# Editing an Antibody Against a Thermocladium Winged Helix Protein

The starting design is an antibody Fv whose heavy and light chains both rest on the target, an ArnR1-like winged helix-turn-helix domain-containing protein from Thermocladium. All structures and binding effects here come from computation, not experiment.

Target: MQRNKIVSAMRLLNTIQQFSLRTGRDPYTRELLALLGSWGYGEGVLRFVEEMGLVERYRGNCSAGTRRKCLFNRLTEKGLEYMTHAGVMMNLLAPRNREALPH

Starting design: VH: EVQLLESGGGLVQPGGSLRLSCAASGFTFSSYDMSWVRQAPGKGLEWVSAISGDGGFTYYADSVKGRFTISRDNSKNTLYLQMNSLRAEDTAVYYCARERGPDSGAFDLWGRGTLVTVSS VL: QSVLTQPPSVSAAPGQKVTISCSGSSSSIEYRPVSWYQQLPGTAPKLLIYDDDERPSGIPDRFSGSKSGTSATLGITGLQTGDEADYYCGTFSSDWNTVVFGGGTKLTVL

Co-folded model of the target and the binder:
Amino acid sequence: MQRNKIVSAMRLLNTIQQFSLRTGRDPYTRELLALLGSWGYGEGVLRFVEEMGLVERYRGNCSAGTRRKCLFNRLTEKGLEYMTHAGVMMNLLAPRNREALPH
Amino acid sequence: EVQLLESGGGLVQPGGSLRLSCAASGFTFSSYDMSWVRQAPGKGLEWVSAISGDGGFTYYADSVKGRFTISRDNSKNTLYLQMNSLRAEDTAVYYCARERGPDSGAFDLWGRGTLVTVSS
Amino acid sequence: QSVLTQPPSVSAAPGQKVTISCSGSSSSIEYRPVSWYQQLPGTAPKLLIYDDDERPSGIPDRFSGSKSGTSATLGITGLQTGDEADYYCGTFSSDWNTVVFGGGTKLTVL
Repeated sequence: MQRNKIVSAMRLLNTIQQFSLRTGRDPYTRELLALLGSWGYGEGVLRFVEEMGLVERYRGNCSAGTRRKCLFNRLTEKGLEYMTHAGVMMNLLAPRNREALPH
Repeated sequence: EVQLLESGGGLVQPGGSLRLSCAASGFTFSSYDMSWVRQAPGKGLEWVSAISGDGGFTYYADSVKGRFTISRDNSKNTLYLQMNSLRAEDTAVYYCARERGPDSGAFDLWGRGTLVTVSS
Repeated sequence: QSVLTQPPSVSAAPGQKVTISCSGSSSSIEYRPVSWYQQLPGTAPKLLIYDDDERPSGIPDRFSGSKSGTSATLGITGLQTGDEADYYCGTFSSDWNTVVFGGGTKLTVL
């Protein structure tokens, strides 16, 4: 597994988490990938994390007030655990560990 | 009646500008992502741009990026396309299209189209 | 840049079955939803199939869609002269920023 996939997975999972905290819902694929657009990530990163069991894609009712089914992306329990451990590892590998203030 | 009606097409010289409008009726406009799709005479469909229902996300084909701007006014149930720096290859019928739902990539409602001709 | 390839034309007699293929040139479309459109001469496109194989209300079941890894297929059974039209497939690009249509297939009913 290439190192770029570890970083891109962390960024994708964090993006899902932050979106869900901000909005109270899980993101659609298109808006998730748009938020990752500054890194140039495509569906390949999402496929990778889904295959690893870090994200699950599920159908639910669209928020547009119809009975149409939409495809959402959410963190799995494993995905949340991955973020916790990967975040600790990346902090420990920083060249100089200067703790950011909360806020 | 559920419908989309485009307007603002016409003849324009290269380098010129036009603003297209699309009036929506018969459905909750703000609940739907919207797109512009164009078709050059005798050619196939080409997707141009999209905007999310709340306007929070915009998307552009590479061929129009930097020249075209999609926008919407949900209080007026209207979609817009501002077209600047027009070129001959922008000549087409421009359709307003409603996306069926988020992430569907499918257009379940189309207008009649408005013709844009870019010619010297 | 993604390209969706369709045969330029297909033909069949009334009552027969025809299929129209749609394939990606550089990447699998398996992860992305595919839609199909009918465009009768002089009219706007009409959605026939969405999410690979779902029909909107009002589309008869003689229109069907399917998808396997690298390609999607529109099937039309019980072919009628009124089915003579151009047919387009559509899906997202791999980064989902853009929508891509196939080049179109002209169906002729003999």

Numbering is sequential along each chain. Antibody residues are marked heavy or light; the rest are the target's.

Target R30, on a helix, forms a salt bridge with heavy E99 and lies against heavy Y59, light F92 and light W96. Heavy D103 hydrogen-bonds to the backbone of T29 and R30. Elsewhere, light R32 pairs with E43, and light D51 with R59.

## Trial 1: heavy D103K, light Y31N, light W96Y

On this prediction, these edits would make binding far weaker than in the starting design. Lysine cannot accept hydrogen bonds as heavy D103 does, and the light edits shrink aromatic side chains lying against R47 and L33. Any of these could matter, but the variant cannot be placed reliably.

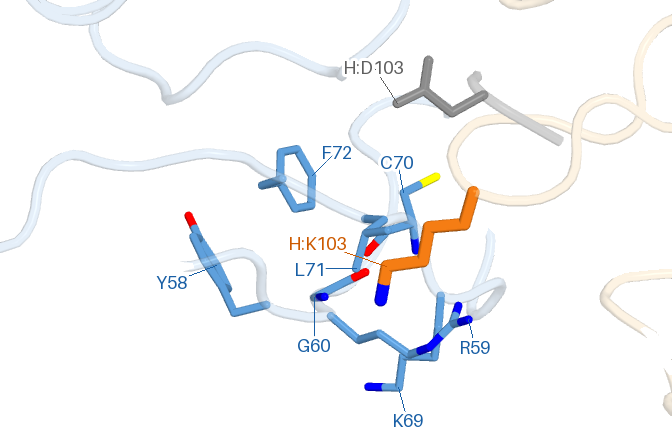
Heavy D103K is overlaid on the earlier pose near K69, C70 and L71, with the old side chain gray, the new orange and the target blue. Dashes in these pictures mark polar contacts in a single prediction; the description keeps to bonds found in a majority of the models.

## Trial 2: heavy F57Y, Y59H and P102I

Set against the starting design, this variant is predicted to bind far worse. Its pose is uncertain, but every edit alters a packing residue: heavy F57 against A34 and L35, heavy Y59 against R30, and heavy P102 against Y28 and C70.

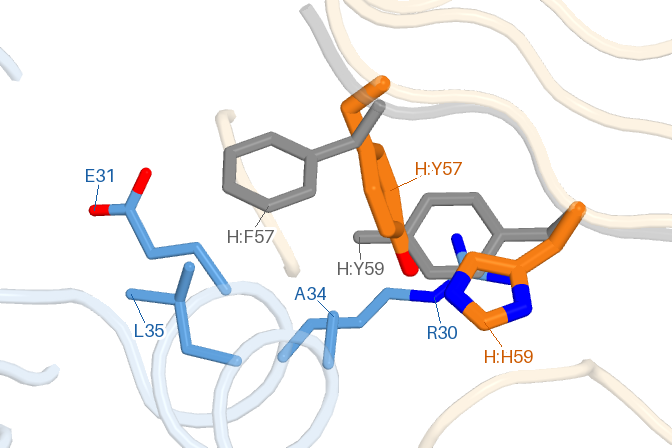
Heavy F57Y and Y59H are overlaid on the earlier pose near R30, A34 and L35.

## Trial 3: heavy S31I, heavy Y59Q, light T98W

This variant is expected to lose much of the starting design's affinity. Glutamine removes a ring from beside R30, while the other edits add bulk where there was little contact. With no dependable pose, the cause stays open.

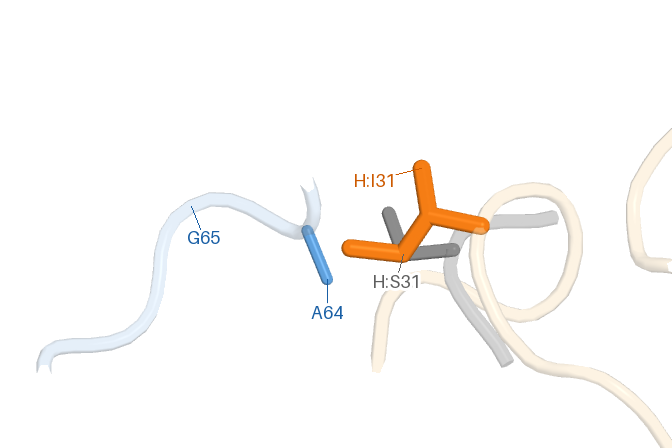
Heavy S31I is overlaid on the earlier pose near A64 and G65.

## Trial 4: heavy R100W, heavy G101H, light D95R

With these edits, predicted binding is down from the starting design. Heavy R100 bonds to R68 through its backbone, and the other two residues only graze the target. Larger side chains may crowd these loops, though the new arrangement is unresolved.

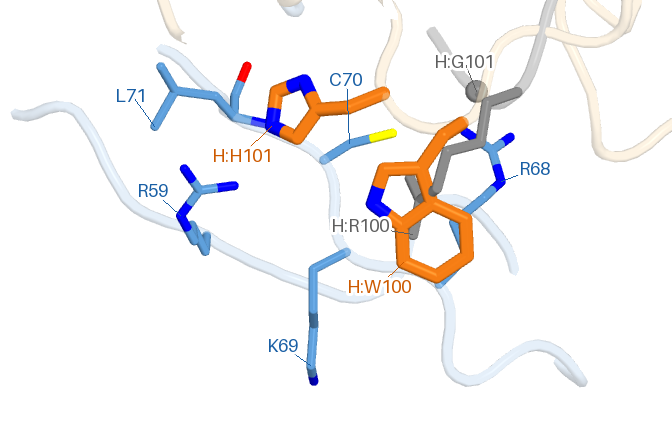
Heavy R100W and G101H appear with R68, K69 and C70.

## Trial 5: light N97L

On this prediction, light N97L would strengthen binding over the starting design. Leucine keeps the backbone hydrogen bond to R30 and adds packing against A34, whose methyl group plausibly suits a nonpolar neighbor better than an amide. This becomes the best design so far.

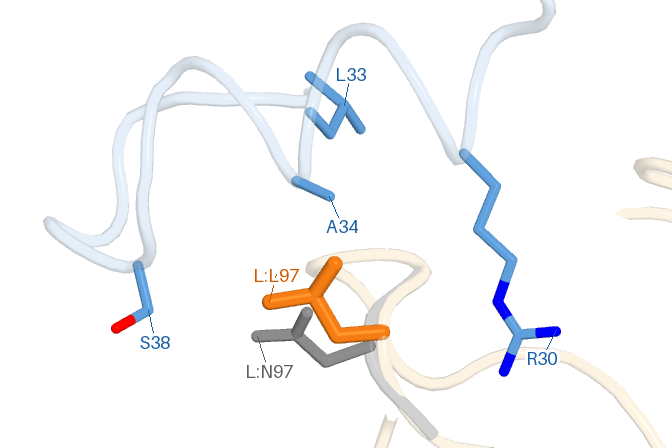
Light N97L appears with R30, L33 and A34.

## Trial 6: heavy Y59T

Compared with the best design so far, this variant is predicted to bind far worse. No reliable pose emerges, but the lone edit isolates heavy Y59. Its ring can lie against the flat, charged end of R30, which short, branched threonine probably cannot reach.

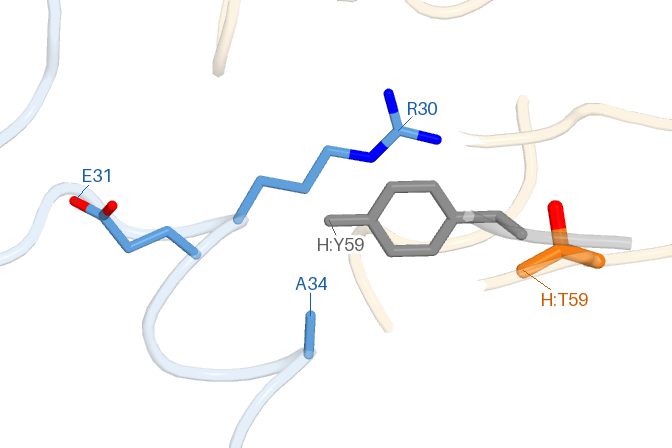
Heavy Y59T appears with R30, E31 and A34.

## Trial 7: light V99T

This variant is expected to lose affinity relative to the best design so far. Valine and its polar look-alike threonine both only brush R30, and light Y31 even gains packing against L46 and E50. The contacts do not explain the loss.

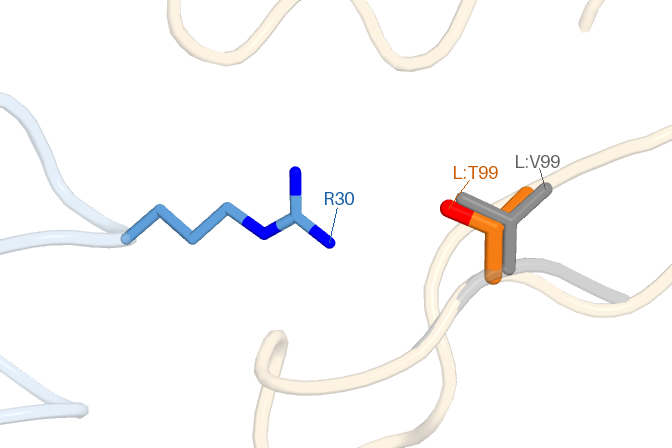
Light V99T appears with R30.

## Trial 8: heavy D108G

With this edit, predicted binding falls below that of the best design so far. Neither residue holds a target contact, so any effect is presumably indirect: glycine may loosen the third heavy loop.

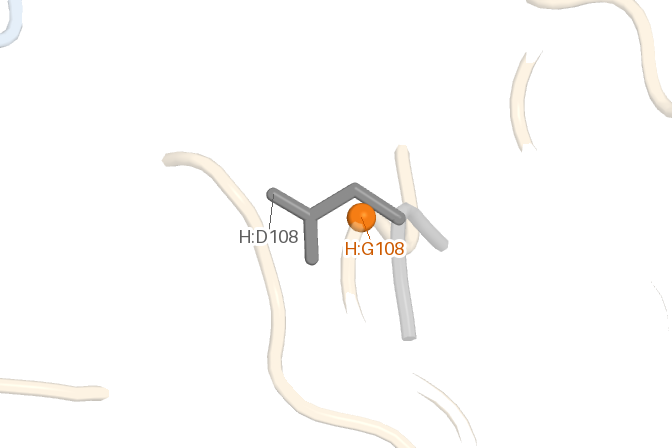
Heavy D108G has no target residue near enough to draw.

## Trial 9: heavy S31D, D54N and G101S

On this prediction, binding would be stronger than in the best design so far. Heavy S31 by now bonds to R68 through its backbone; aspartate keeps that bond and brings a complementary charge. Heavy S101 grazes K69 and C70 as well as R68, heavy N54 makes no lasting contact, and light Y31 gains packing against L46. No single edit can take the credit, and all three carry forward.

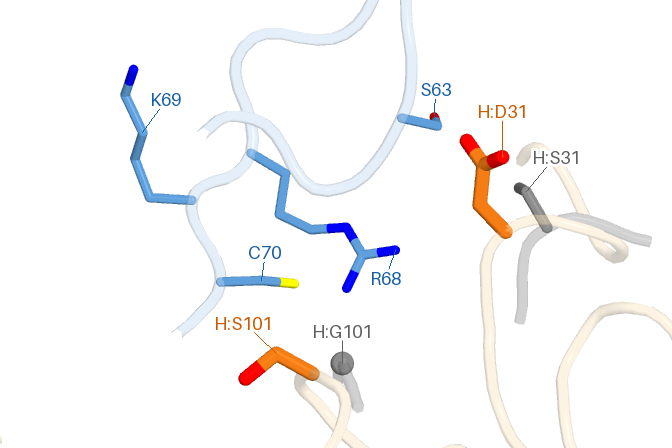
Heavy S31D and G101S appear with R68, K69 and C70.

## Trial 10: heavy D31T, heavy S101G, light S93G

Against the best design so far, this variant's computed binding is far worse. Heavy T31 keeps the backbone bond to R68 but lacks the charge, and neither glycine holds a contact. Heavy R100 loses its bond to R68, and heavy D103 trades a bond to T29 for one to L71. Added flexibility may let the loops shift.

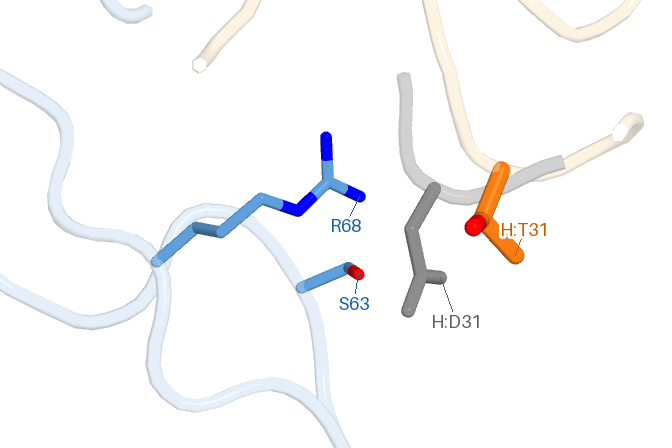
Heavy D31T appears with S63 and R68.

## Trial 11: heavy G56R, heavy R100E, light F92H

This variant is expected to gain affinity over the best design so far. The new side chains touch little: heavy R56 brushes L35, heavy E100 gives up the backbone bond to R68, and light H92 meets R30 more lightly than phenylalanine did.

The gain may come from their neighbors. Although light W96 loses its backbone bond to R30, heavy D33 now forms a salt bridge with that arginine, heavy P102 packs against it, and heavy S101 bonds to the K69 backbone. Glutamate may also suit the positive surroundings of R68. All three edits carry forward.

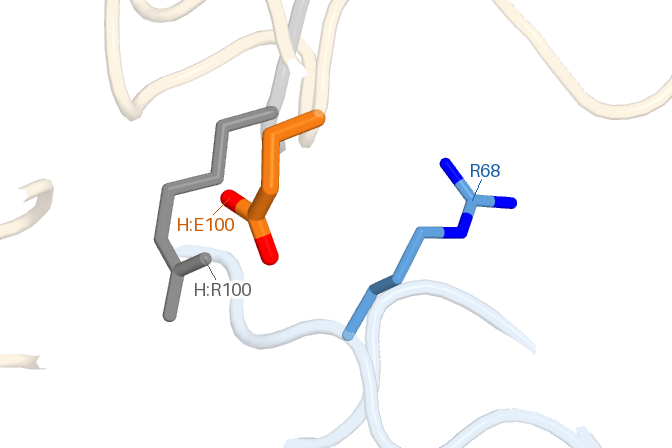
Heavy R100E appears with R68.

## Trial 12: light L97E

With this edit, predicted binding drops far below that of the best design so far. Leucine now lies against R30, L33 and A34. The variant's pose is uncertain, but burying a charge beside L33 and A34 probably costs more than attraction to R30 repays.

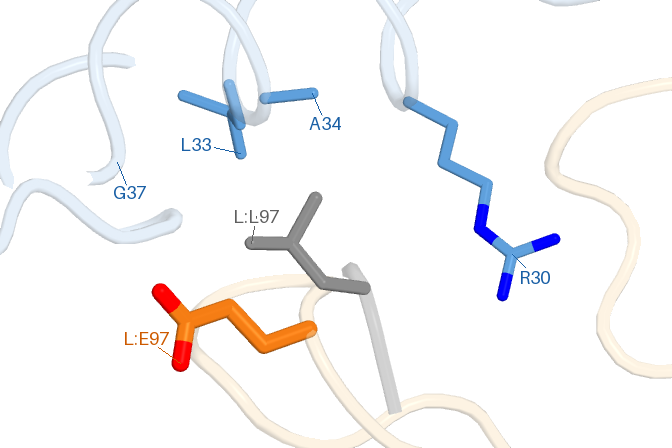
Light L97E is overlaid on the earlier pose near R30, L33 and A34.

## Trial 13: heavy D103N, light E30R, light D51T

On this prediction, binding would be far weaker than in the best design so far. Each edit removes an engaged acid: heavy D103 bonds to target backbone, light E30 pairs with R47, and light D51 with R59. Lost charge complementarity is a likely cause, though no trustworthy pose confirms it.

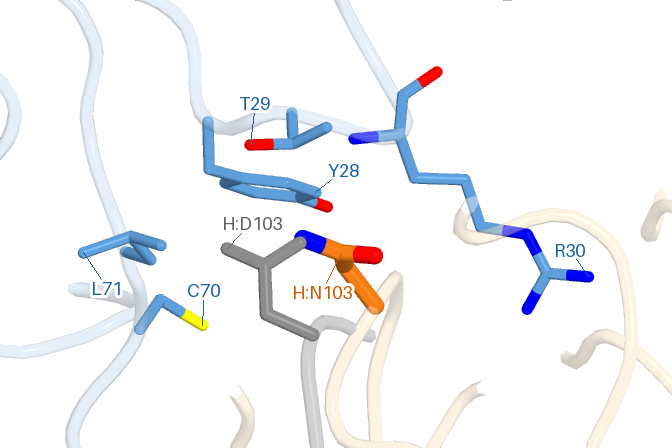
Heavy D103N appears with T29, R30 and L71.

## Trial 14: light H92S

Set against the best design so far, this variant is predicted to bind far worse. Serine loses histidine's faint contact with R30. The salt bridge from light E30 to R47 also goes, as does packing against R57 and C70, suggesting that a ring here supports the surrounding loops.

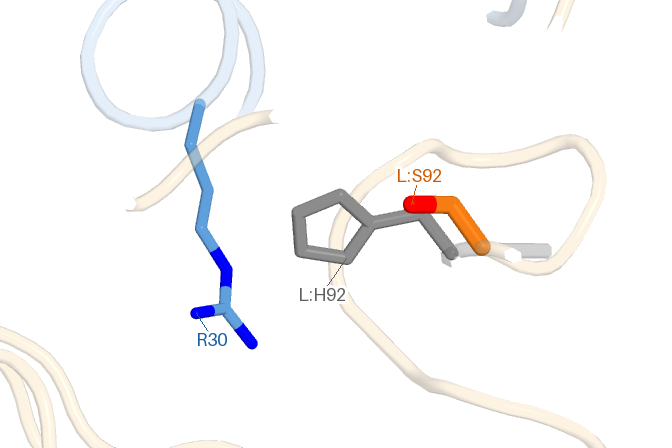
Light H92S appears with R30.

## Trial 15: light S28R, S94Y and L97Y

This variant is expected to lose much affinity relative to the best design so far. Tyrosines may overcrowd the places where light S94 meets E43 and light L97 meets L33 and A34, while the new arginine may repel R47. Without a settled pose, these remain guesses.

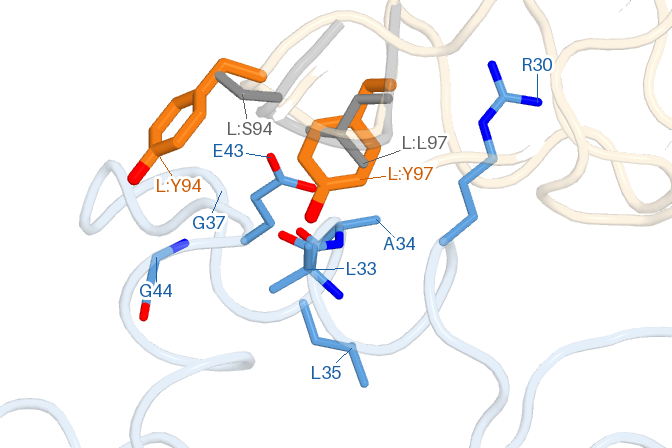
Light S94Y and L97Y are overlaid on the earlier pose near L33, A34 and E43.

## Trial 16: heavy Y32L, D33Y and Y59K

With these edits, predicted binding is sharply down from the best design so far. Heavy L32 still lies against R68, but heavy Y33 replaces a salt bridge to R30 with packing, and heavy K59 loses contact with R30 and A34. Heavy R98 also comes near the like-charged R68. Both target arginines appear less well matched.

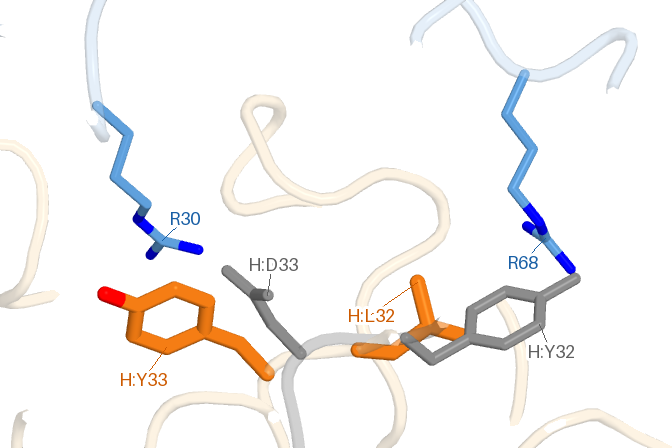
Heavy Y32L and D33Y appear with R30 and R68.

## The final design

The best design overall comes from trial 11 and is predicted to bind far better than the start. It carries heavy S31D, D54N, G56R, R100E and G101S, with light F92H and N97L.

Final design: VH: EVQLLESGGGLVQPGGSLRLSCAASGFTFSDYDMSWVRQAPGKGLEWVSAISGNGRFTYYADSVKGRFTISRDNSKNTLYLQMNSLRAEDTAVYYCAREESPDSGAFDLWGRGTLVTVSS VL: QSVLTQPPSVSAAPGQKVTISCSGSSSSIEYRPVSWYQQLPGTAPKLLIYDDDERPSGIPDRFSGSKSGTSATLGITGLQTGDEADYYCGTHSSDWLTVVFGGGTKLTVL

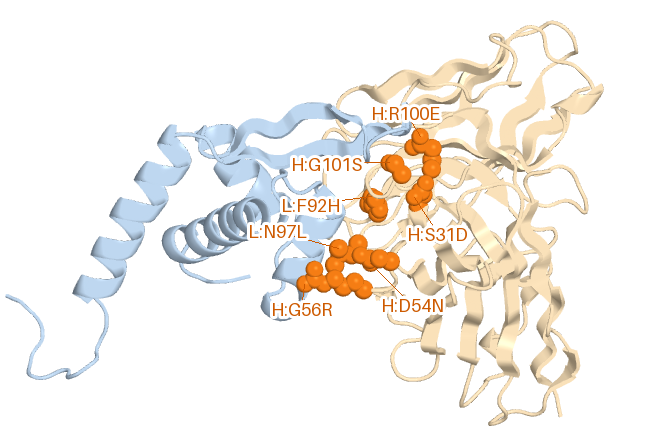
The final complex shows the target in pale blue, the antibody in pale orange and the changed side chains as orange spheres.

## What this target wants

The predictions favor surrounding R30 with acids at heavy 33 and 99 and a tyrosine at heavy 59. They favor leucine at light 97, against L33 and A34, and a ring at light 92. The last three preferences rest on single edits and are the best supported.

The favored design also keeps heavy D103 against the target backbone, light Y31 and W96 as aromatic packing surfaces, and light E30, R32 and D51 opposite R47, E43 and R59. Near R68 it places acidic or small polar residues, though these arrive only in combination.

The predictions disfavor removing paired acids, replacing heavy Y59, or putting an acid at light 97. They also counsel care at light V99 and heavy D108, where edits lower computed binding despite little or no target contact.